# Side-chain substitutions in a nanobody modelled against a bacterial archease domain

The surface covered by the binder consisted of an exposed β-strand, the face of a neighbouring helix and the loops beside them, combining hydrophobic side chains with acidic ones. It belonged to an archease domain-containing protein from bacteria. Binding was never measured, and every structure and outcome described here came from computational prediction.

Target sequence: MTYRFVPHTADIRASIEAPTFRRLLEDLVQVLRELVAGDRPVQPHTARVIAVQAPDPPELLLALSREILDAFQLDGFVPARLEIDTLTQPPEPPSLRGRVLGEQFDPARHETQPEIKAVTRHGLVAEPTTEGWRAALLFDV

Starting nanobody sequence: QVQLQESGGGLVQAGGSLRLSCAASGSTVSKNRVTWYRQAPGKQREWVATMTLGGFNLYASSVEGRFTLSRDNAKNTVYLQMNSLKPEDTAVYYCNLREDGVDYWGQGTQVTVSS

The two are predicted to dock like this:
Amino acid sequence: MTYRFVPHTADIRASIEAPTFRRLLEDLVQVLRELVAGDRPVQPHTARVIAVQAPDPPELLLALSREILDAFQLDGFVPARLEIDTLTQPPEPPSLRGRVLGEQFDPARHETQPEIKAVTRHGLVAEPTTEGWRAALLFDV
Amino acid sequence: QVQLQESGGGLVQAGGSLRLSCAASGSTVSKNRVTWYRQAPGKQREWVATMTLGGFNLYASSVEGRFTLSRDNAKNTVYLQMNSLKPEDTAVYYCNLREDGVDYWGQGTQVTVSS
Repeated sequence: MTYRFVPHTADIRASIEAPTFRRLLEDLVQVLRELVAGDRPVQPHTARVIAVQAPDPPELLLALSREILDAFQLDGFVPARLEIDTLTQPPEPPSLRGRVLGEQFDPARHETQPEIKAVTRHGLVAEPTTEGWRAALLFDV
Repeated sequence: QVQLQESGGGLVQAGGSLRLSCAASGSTVSKNRVTWYRQAPGKQREWVATMTLGGFNLYASSVEGRFTLSRDNAKNTVYLQMNSLKPEDTAVYYCNLREDGVDYWGQGTQVTVSS
């Protein structure tokens, strides 16, 4: 019995727990990788420069997610991982600069997924915990 | 060789809670993707939640904020904590484990939510 994971009419909520703010952002890019390519390997063949800043951590996650989803939707760029050169985190307004490694989407190697229309502010969370950080994001399908 | 056993289903009133378990043998839950699906009578099987290899979780919007995945590696078991249950959650819940591109399925556990 084989089923394709395709929630055509259902939005997707991602939940992340990480020991540091840096790792939270790296894990967010792994969520995006999963959403656009499924569980298939993604090779770090090319790099795209990324720089985002925001007034607070939830808005930073939103900005990062939107940048990467736009790159996929407009250019077919599939993210493999995030490499951060500089990171500012609370209590300062958060920002990051670095690159996203990835490759061109290839239907022979990547699993086609439902198109993500948007990342929304509904239920958007990114906050410290006693064990590090947690985040929740809602993706419109 | 890989076997999955779901448990924890039952009858519960709306607003109640249940915790489903998916115990695996012949494979390791911490090293493989584990997914919950559900199927209501007369409906197609619906994706519910996935515990991925990356240590993050994905949830269908229909279970928005009510269901939570967790794992106990010592028991080789994945849990689905279901809170604030609604009659619409009534279904047979299936656990799926994907190892090396092969899907393995449990036999399912019935969840019935009465109003």

Residues were numbered sequentially along each chain, without an antibody numbering scheme. In the starting model, the binder's CDR2 ran alongside the target strand, with N57 and Y59 making backbone hydrogen bonds to target S15 and R13. Framework residue S61 continued this pairing at target D11, while framework W47, R45 and W105 rested on the target's N-terminal segment. Each step altered the incumbent, the best design up to that point, and was judged against it.

## 1. L58→W

Substituting L58→W in CDR2 was computed to be unfavorable. Leucine had lain against target I12 and A14, whereas the tryptophan variant could not be placed reliably on the target. The indole was perhaps too large for this hydrophobic site.

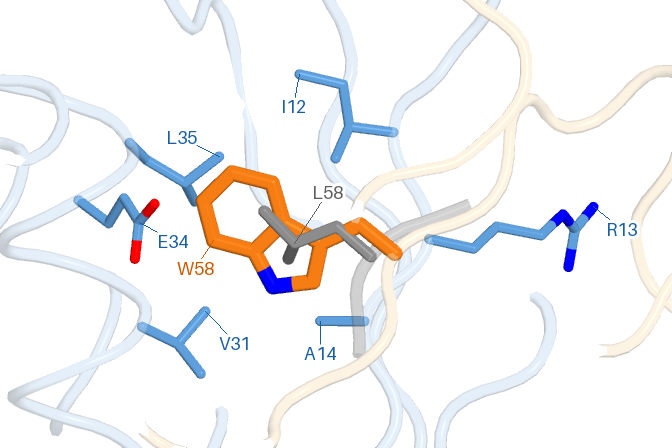
L58→W near target I12, A14 and V31, with the old side chain in gray, the new one in orange and target residues in blue. Only one of the repeated predictions is pictured each time, with dashes for its possible hydrogen bonds; the text counts only contacts that most of the models share.

## 2. G55→N

The CDR2 substitution G55→N was predicted to be highly advantageous, and the variant became the incumbent. Glycine had made no consistent contact, and asparagine only grazed target S15, I16, E17, R23 and D27. A small amide may have suited this largely polar rim, but such light contacts did not explain so large a gain.

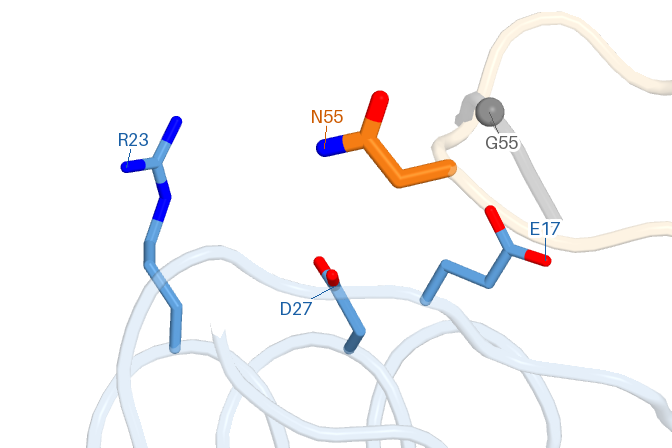
G55→N beside target E17, R23 and D27.

## 3. L58→M

With L58→M, the design was far inferior by the score. Methionine kept the contacts with target I12 and A14 and also reached E34, while CDR3 residue R98 came close to the like-charged target R40. That repulsion, or the greater flexibility of methionine, may have outweighed the added contact.

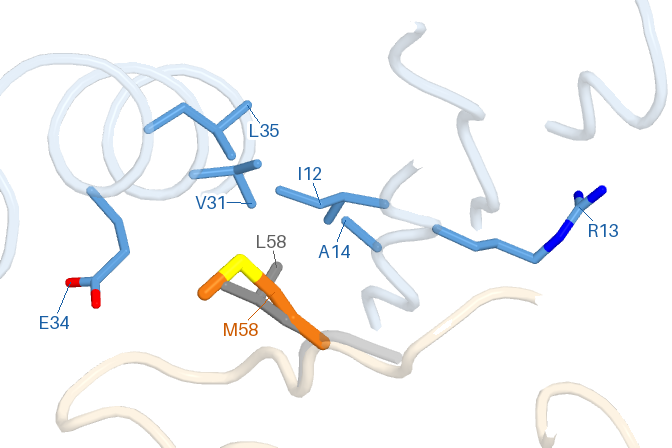
L58→M among target I12, A14 and E34.

## 4. L58→I

The isomeric change L58→I was predicted to be very damaging. Leucine's fit against target I12 and A14 gave way to an uncertain binding mode. Isoleucine branches at the β-carbon, and bulk so near the backbone may have fitted poorly beside the paired strands.

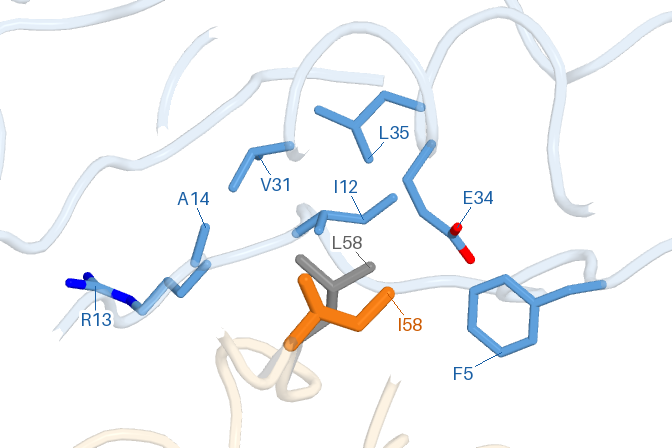
L58→I with target F5, I12 and A14.

## 5. R33→T

In CDR1, R33→T was predicted to be harmful. The binder's arginine had formed salt bridges with target E34 and D39 and had leaned on D39, but threonine held no lasting contact. It was presumably too short to reach this acidic patch, and it had no charge to complement it.

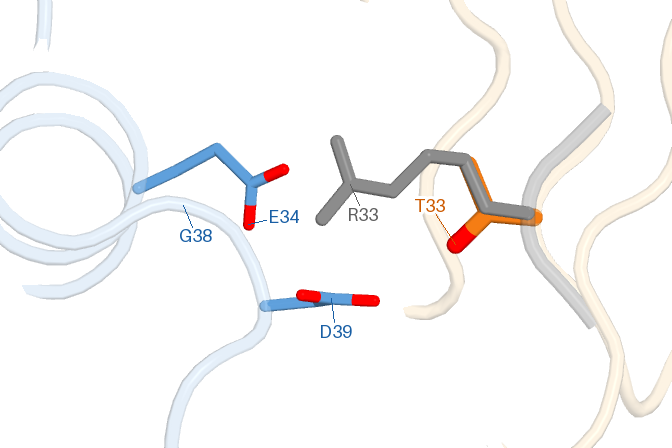
Binder R33→T opposite target E34, G38 and D39.

## 6. L58→V

Shortening the side chain through L58→V was computed to be strongly unfavorable. No dependable model of the complex emerged. Valine shares isoleucine's β-branch and has less reach than leucine, so it may have filled the space over target I12 and A14 badly.

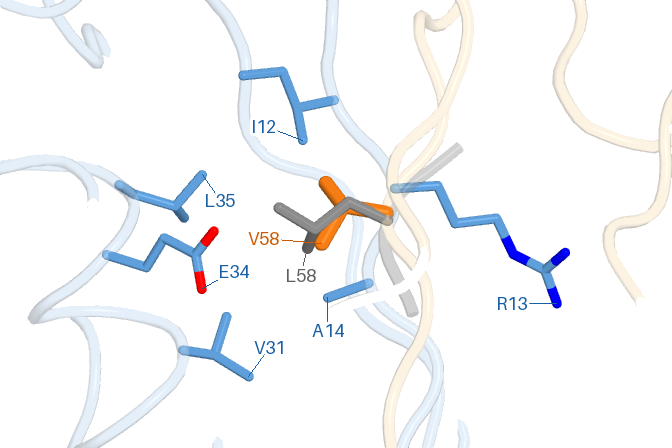
L58→V near target I12, A14 and L35.

## 7. L58→R

L58→R gave a design that was markedly inferior by the score. Its position on the target was again unresolved. Although target E34 lay nearby, a long, charged side chain was probably a poor partner for the nonpolar I12 and A14 that leucine had covered.

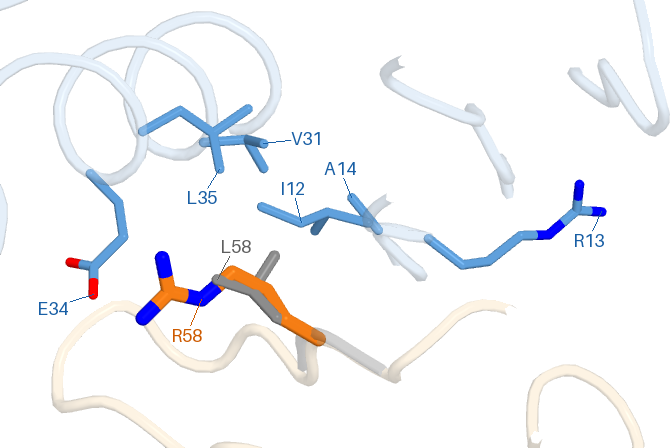
L58→R laid onto the earlier design's pose, with target I12, A14 and E34.

## 8. Y59→T

The prediction for Y59→T in CDR2 was that it was helpful, and it joined N55 in the incumbent. Threonine preserved the backbone hydrogen bond with target R13 but gave up tyrosine's contact with S15. The contacts alone did not account for the improvement, though threonine's preference for β-strands may have steadied the pairing.

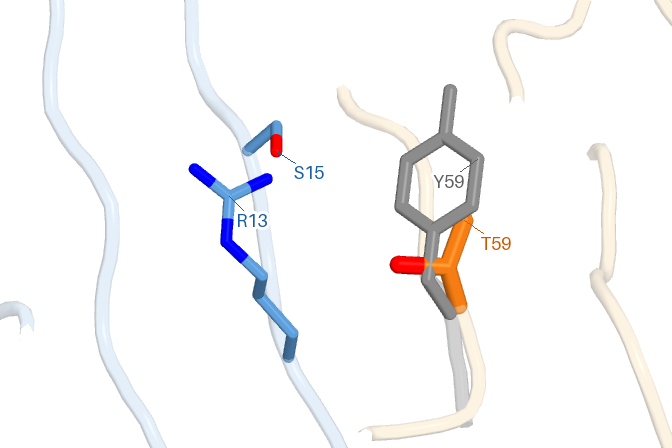
Y59→T alongside target R13 and S15.

## 9. F56→Y

Adding a hydroxyl in CDR2 through F56→Y was predicted to be severely damaging. Like phenylalanine, tyrosine sat against target I16, Q30, V31 and E34, and it added a hydrogen bond to the Q30 backbone. However, binder T52 lost its contact with E34, suggesting that accommodating the hydroxyl had shifted the loop.

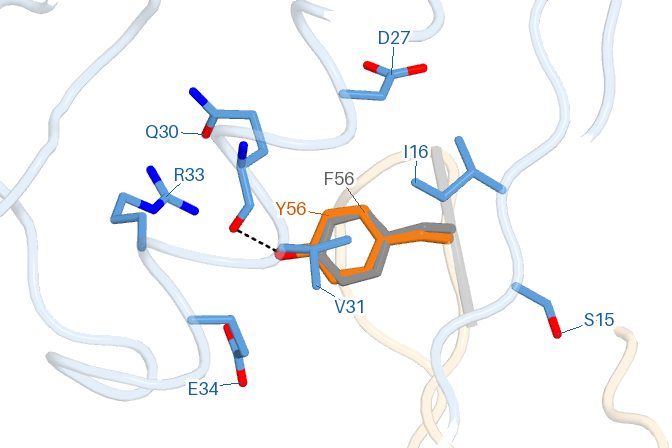
F56→Y among target I16, Q30, V31 and E34.

## 10. N55→Y

N55→Y was far inferior to the incumbent by the score. Asparagine had brushed target I16, E17 and D27, whereas the tyrosine variant found no well-defined placement. An aromatic ring may have been too bulky for this edge of the site.

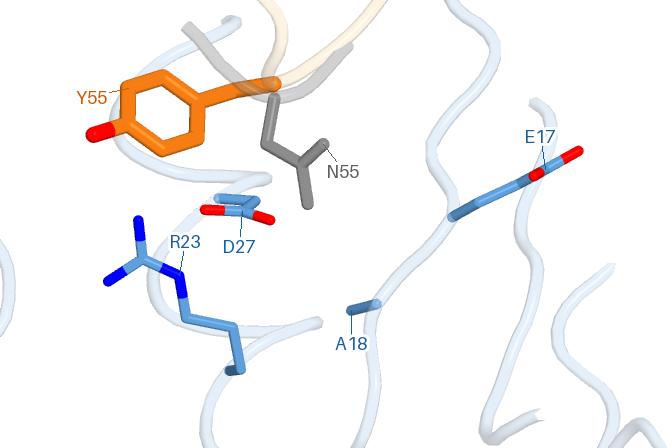
N55→Y near target E17, R23 and D27.

## 11. T52→N

At the start of CDR2, T52→N was computed to be highly unfavorable. Threonine's packing against target E34 was replaced by a hydrogen bond to it. Binder L58 also came to touch E34, and N55 gained a backbone hydrogen bond with target E17. These additions did not explain the loss, although an exposed glutamate, already well solvated, may have gained little from a new polar partner.

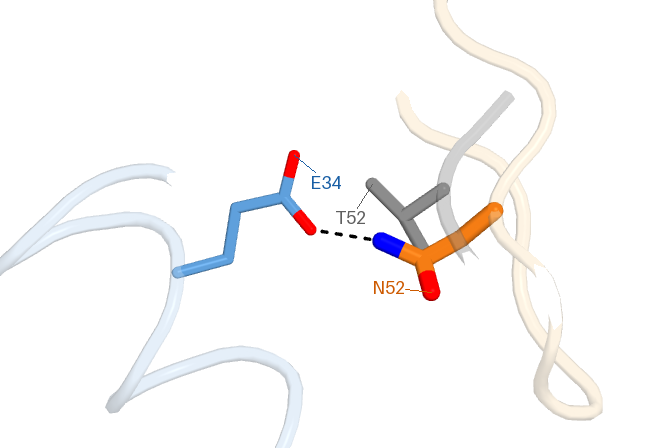
T52→N next to target E34.

## 12. L58→F

L58→F was predicted to be tolerated, with essentially no change, so the incumbent kept leucine. The ring retained target I12 and A14 and extended to V31, E34 and L35 on the helix. Binder N55 gained a backbone hydrogen bond with target E17, while T52 lost E34, and these changes may have offset one another. Phenylalanine, like leucine, is nonpolar and branches at the γ-carbon, and it is smaller than tryptophan, which could explain its fit.

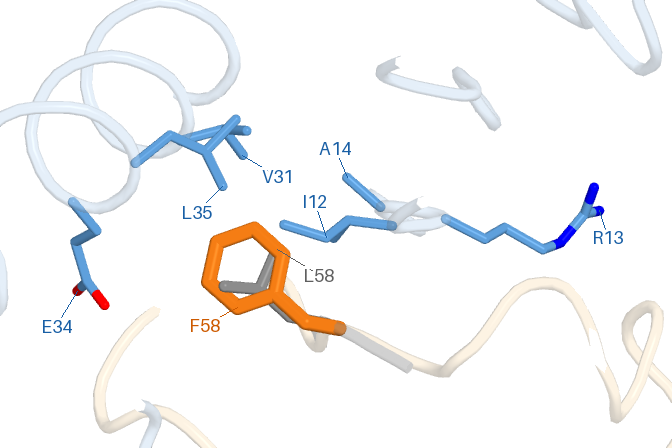
L58→F among target I12, A14, V31, E34 and L35.

## 13. N55→R

Introducing a charge through N55→R was predicted to be very harmful. In place of asparagine's faint contacts came a backbone hydrogen bond with target E17, and binder W47 gained contact with target P7. Arginine formed no salt bridge with E17 or D27, so its length and flexibility apparently went uncompensated.

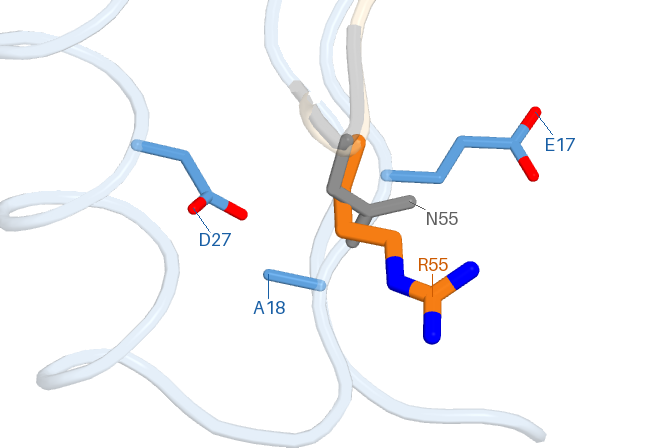
N55→R near target E17, A18 and D27.

## 14. N57→Y

The CDR2 substitution N57→Y was superior by the score and was carried forward with N55 and T59. Tyrosine maintained the backbone hydrogen bond with target S15 and now also lay against that residue. The ring plausibly helped by covering surface that Y59 had touched before step 8.

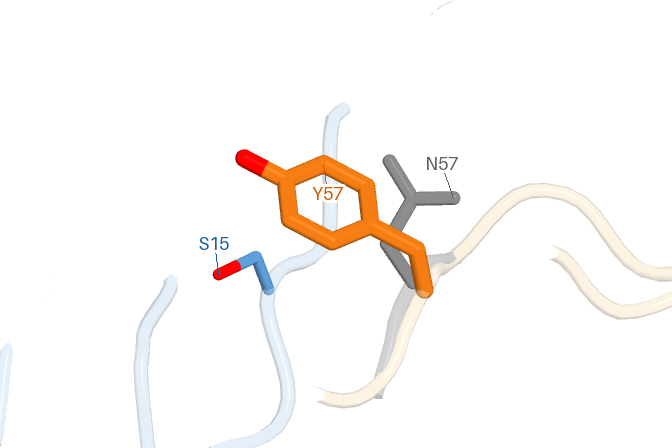
N57→Y against target S15.

## 15. L58→I

Repeated on the incumbent bearing T59 and Y57, L58→I was again computed to be strongly unfavorable. This time the complex was well defined, and isoleucine touched target I12 and A14 just as leucine had. The identical partners left the loss unexplained, though it agreed with the inferred cost of β-branching here.

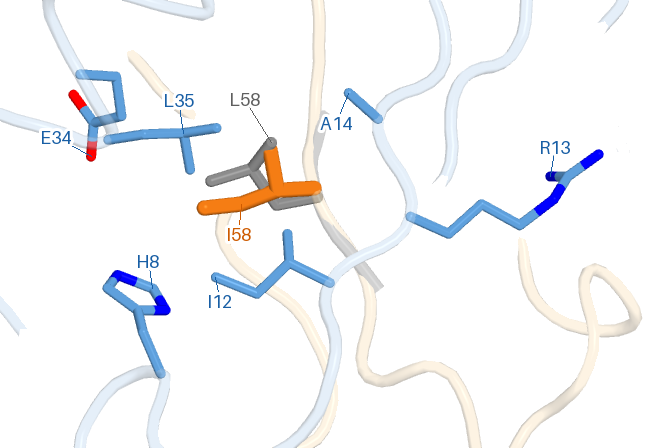
L58→I with target I12, A14 and L35.

## 16. F56→Y

In the same background, F56→Y was predicted to be damaging, although less so than in step 9. Tyrosine again kept target I16, Q30, V31 and E34 and hydrogen-bonded to the Q30 backbone, while binder T52 again lost E34. The recurrence suggested that the hydroxyl cost more in local fit than its bond returned.

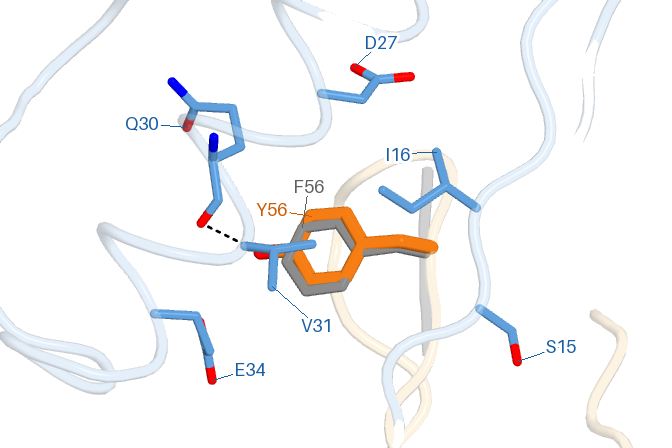
F56→Y beside target I16, D27, Q30 and V31.

## The resulting design and the target's preferences

The best design was that of step 14, carrying G55→N, Y59→T and N57→Y. It was far superior to the starting nanobody by the score, and its interface was predicted with confidence.

Final nanobody sequence: QVQLQESGGGLVQAGGSLRLSCAASGSTVSKNRVTWYRQAPGKQREWVATMTLGNFYLTASSVEGRFTLSRDNAKNTVYLQMNSLKPEDTAVYYCNLREDGVDYWGQGTQVTVSS

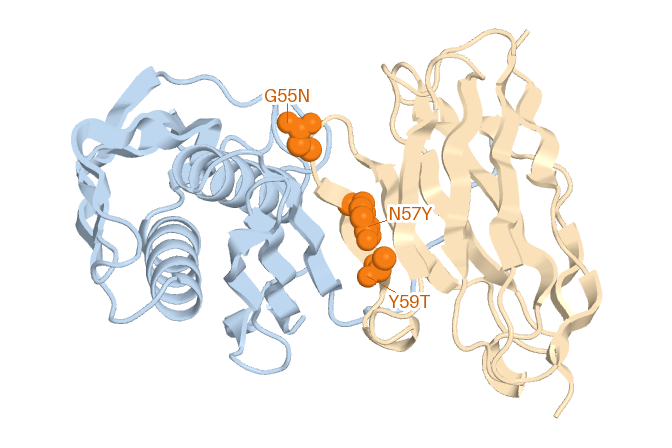
The whole final complex, with the target in pale blue, the binder in pale orange and the side chains that differ from the start as orange spheres.

The predictions favored a binder that paired with the target strand, through backbone hydrogen bonds from positions 57, 59 and 61 to target S15, R13 and D11. Along this strand, tyrosine was preferred at binder position 57 and threonine at 59. The hydrophobic centre called for phenylalanine at 56, against target I16 and V31, and leucine or phenylalanine at 58, over target I12 and A14. At the edges, the models favored a small amide at binder position 55, threonine at 52 against target E34, and arginine at 33 facing E34 and D39. Binder W47 on target P7 and I12, and a salt bridge from R98 to target D39, completed the final interface, although neither position was varied.

The predictions argued against β-branched, flexible, charged or oversized side chains at binder position 58, a ring hydroxyl at 56, large residues at 55 and loss of the arginine at 33. They also gave no reason to pursue extra hydrogen bonds for their own sake, since those gained with Y56, N52 and R55 all accompanied poorer computed outcomes.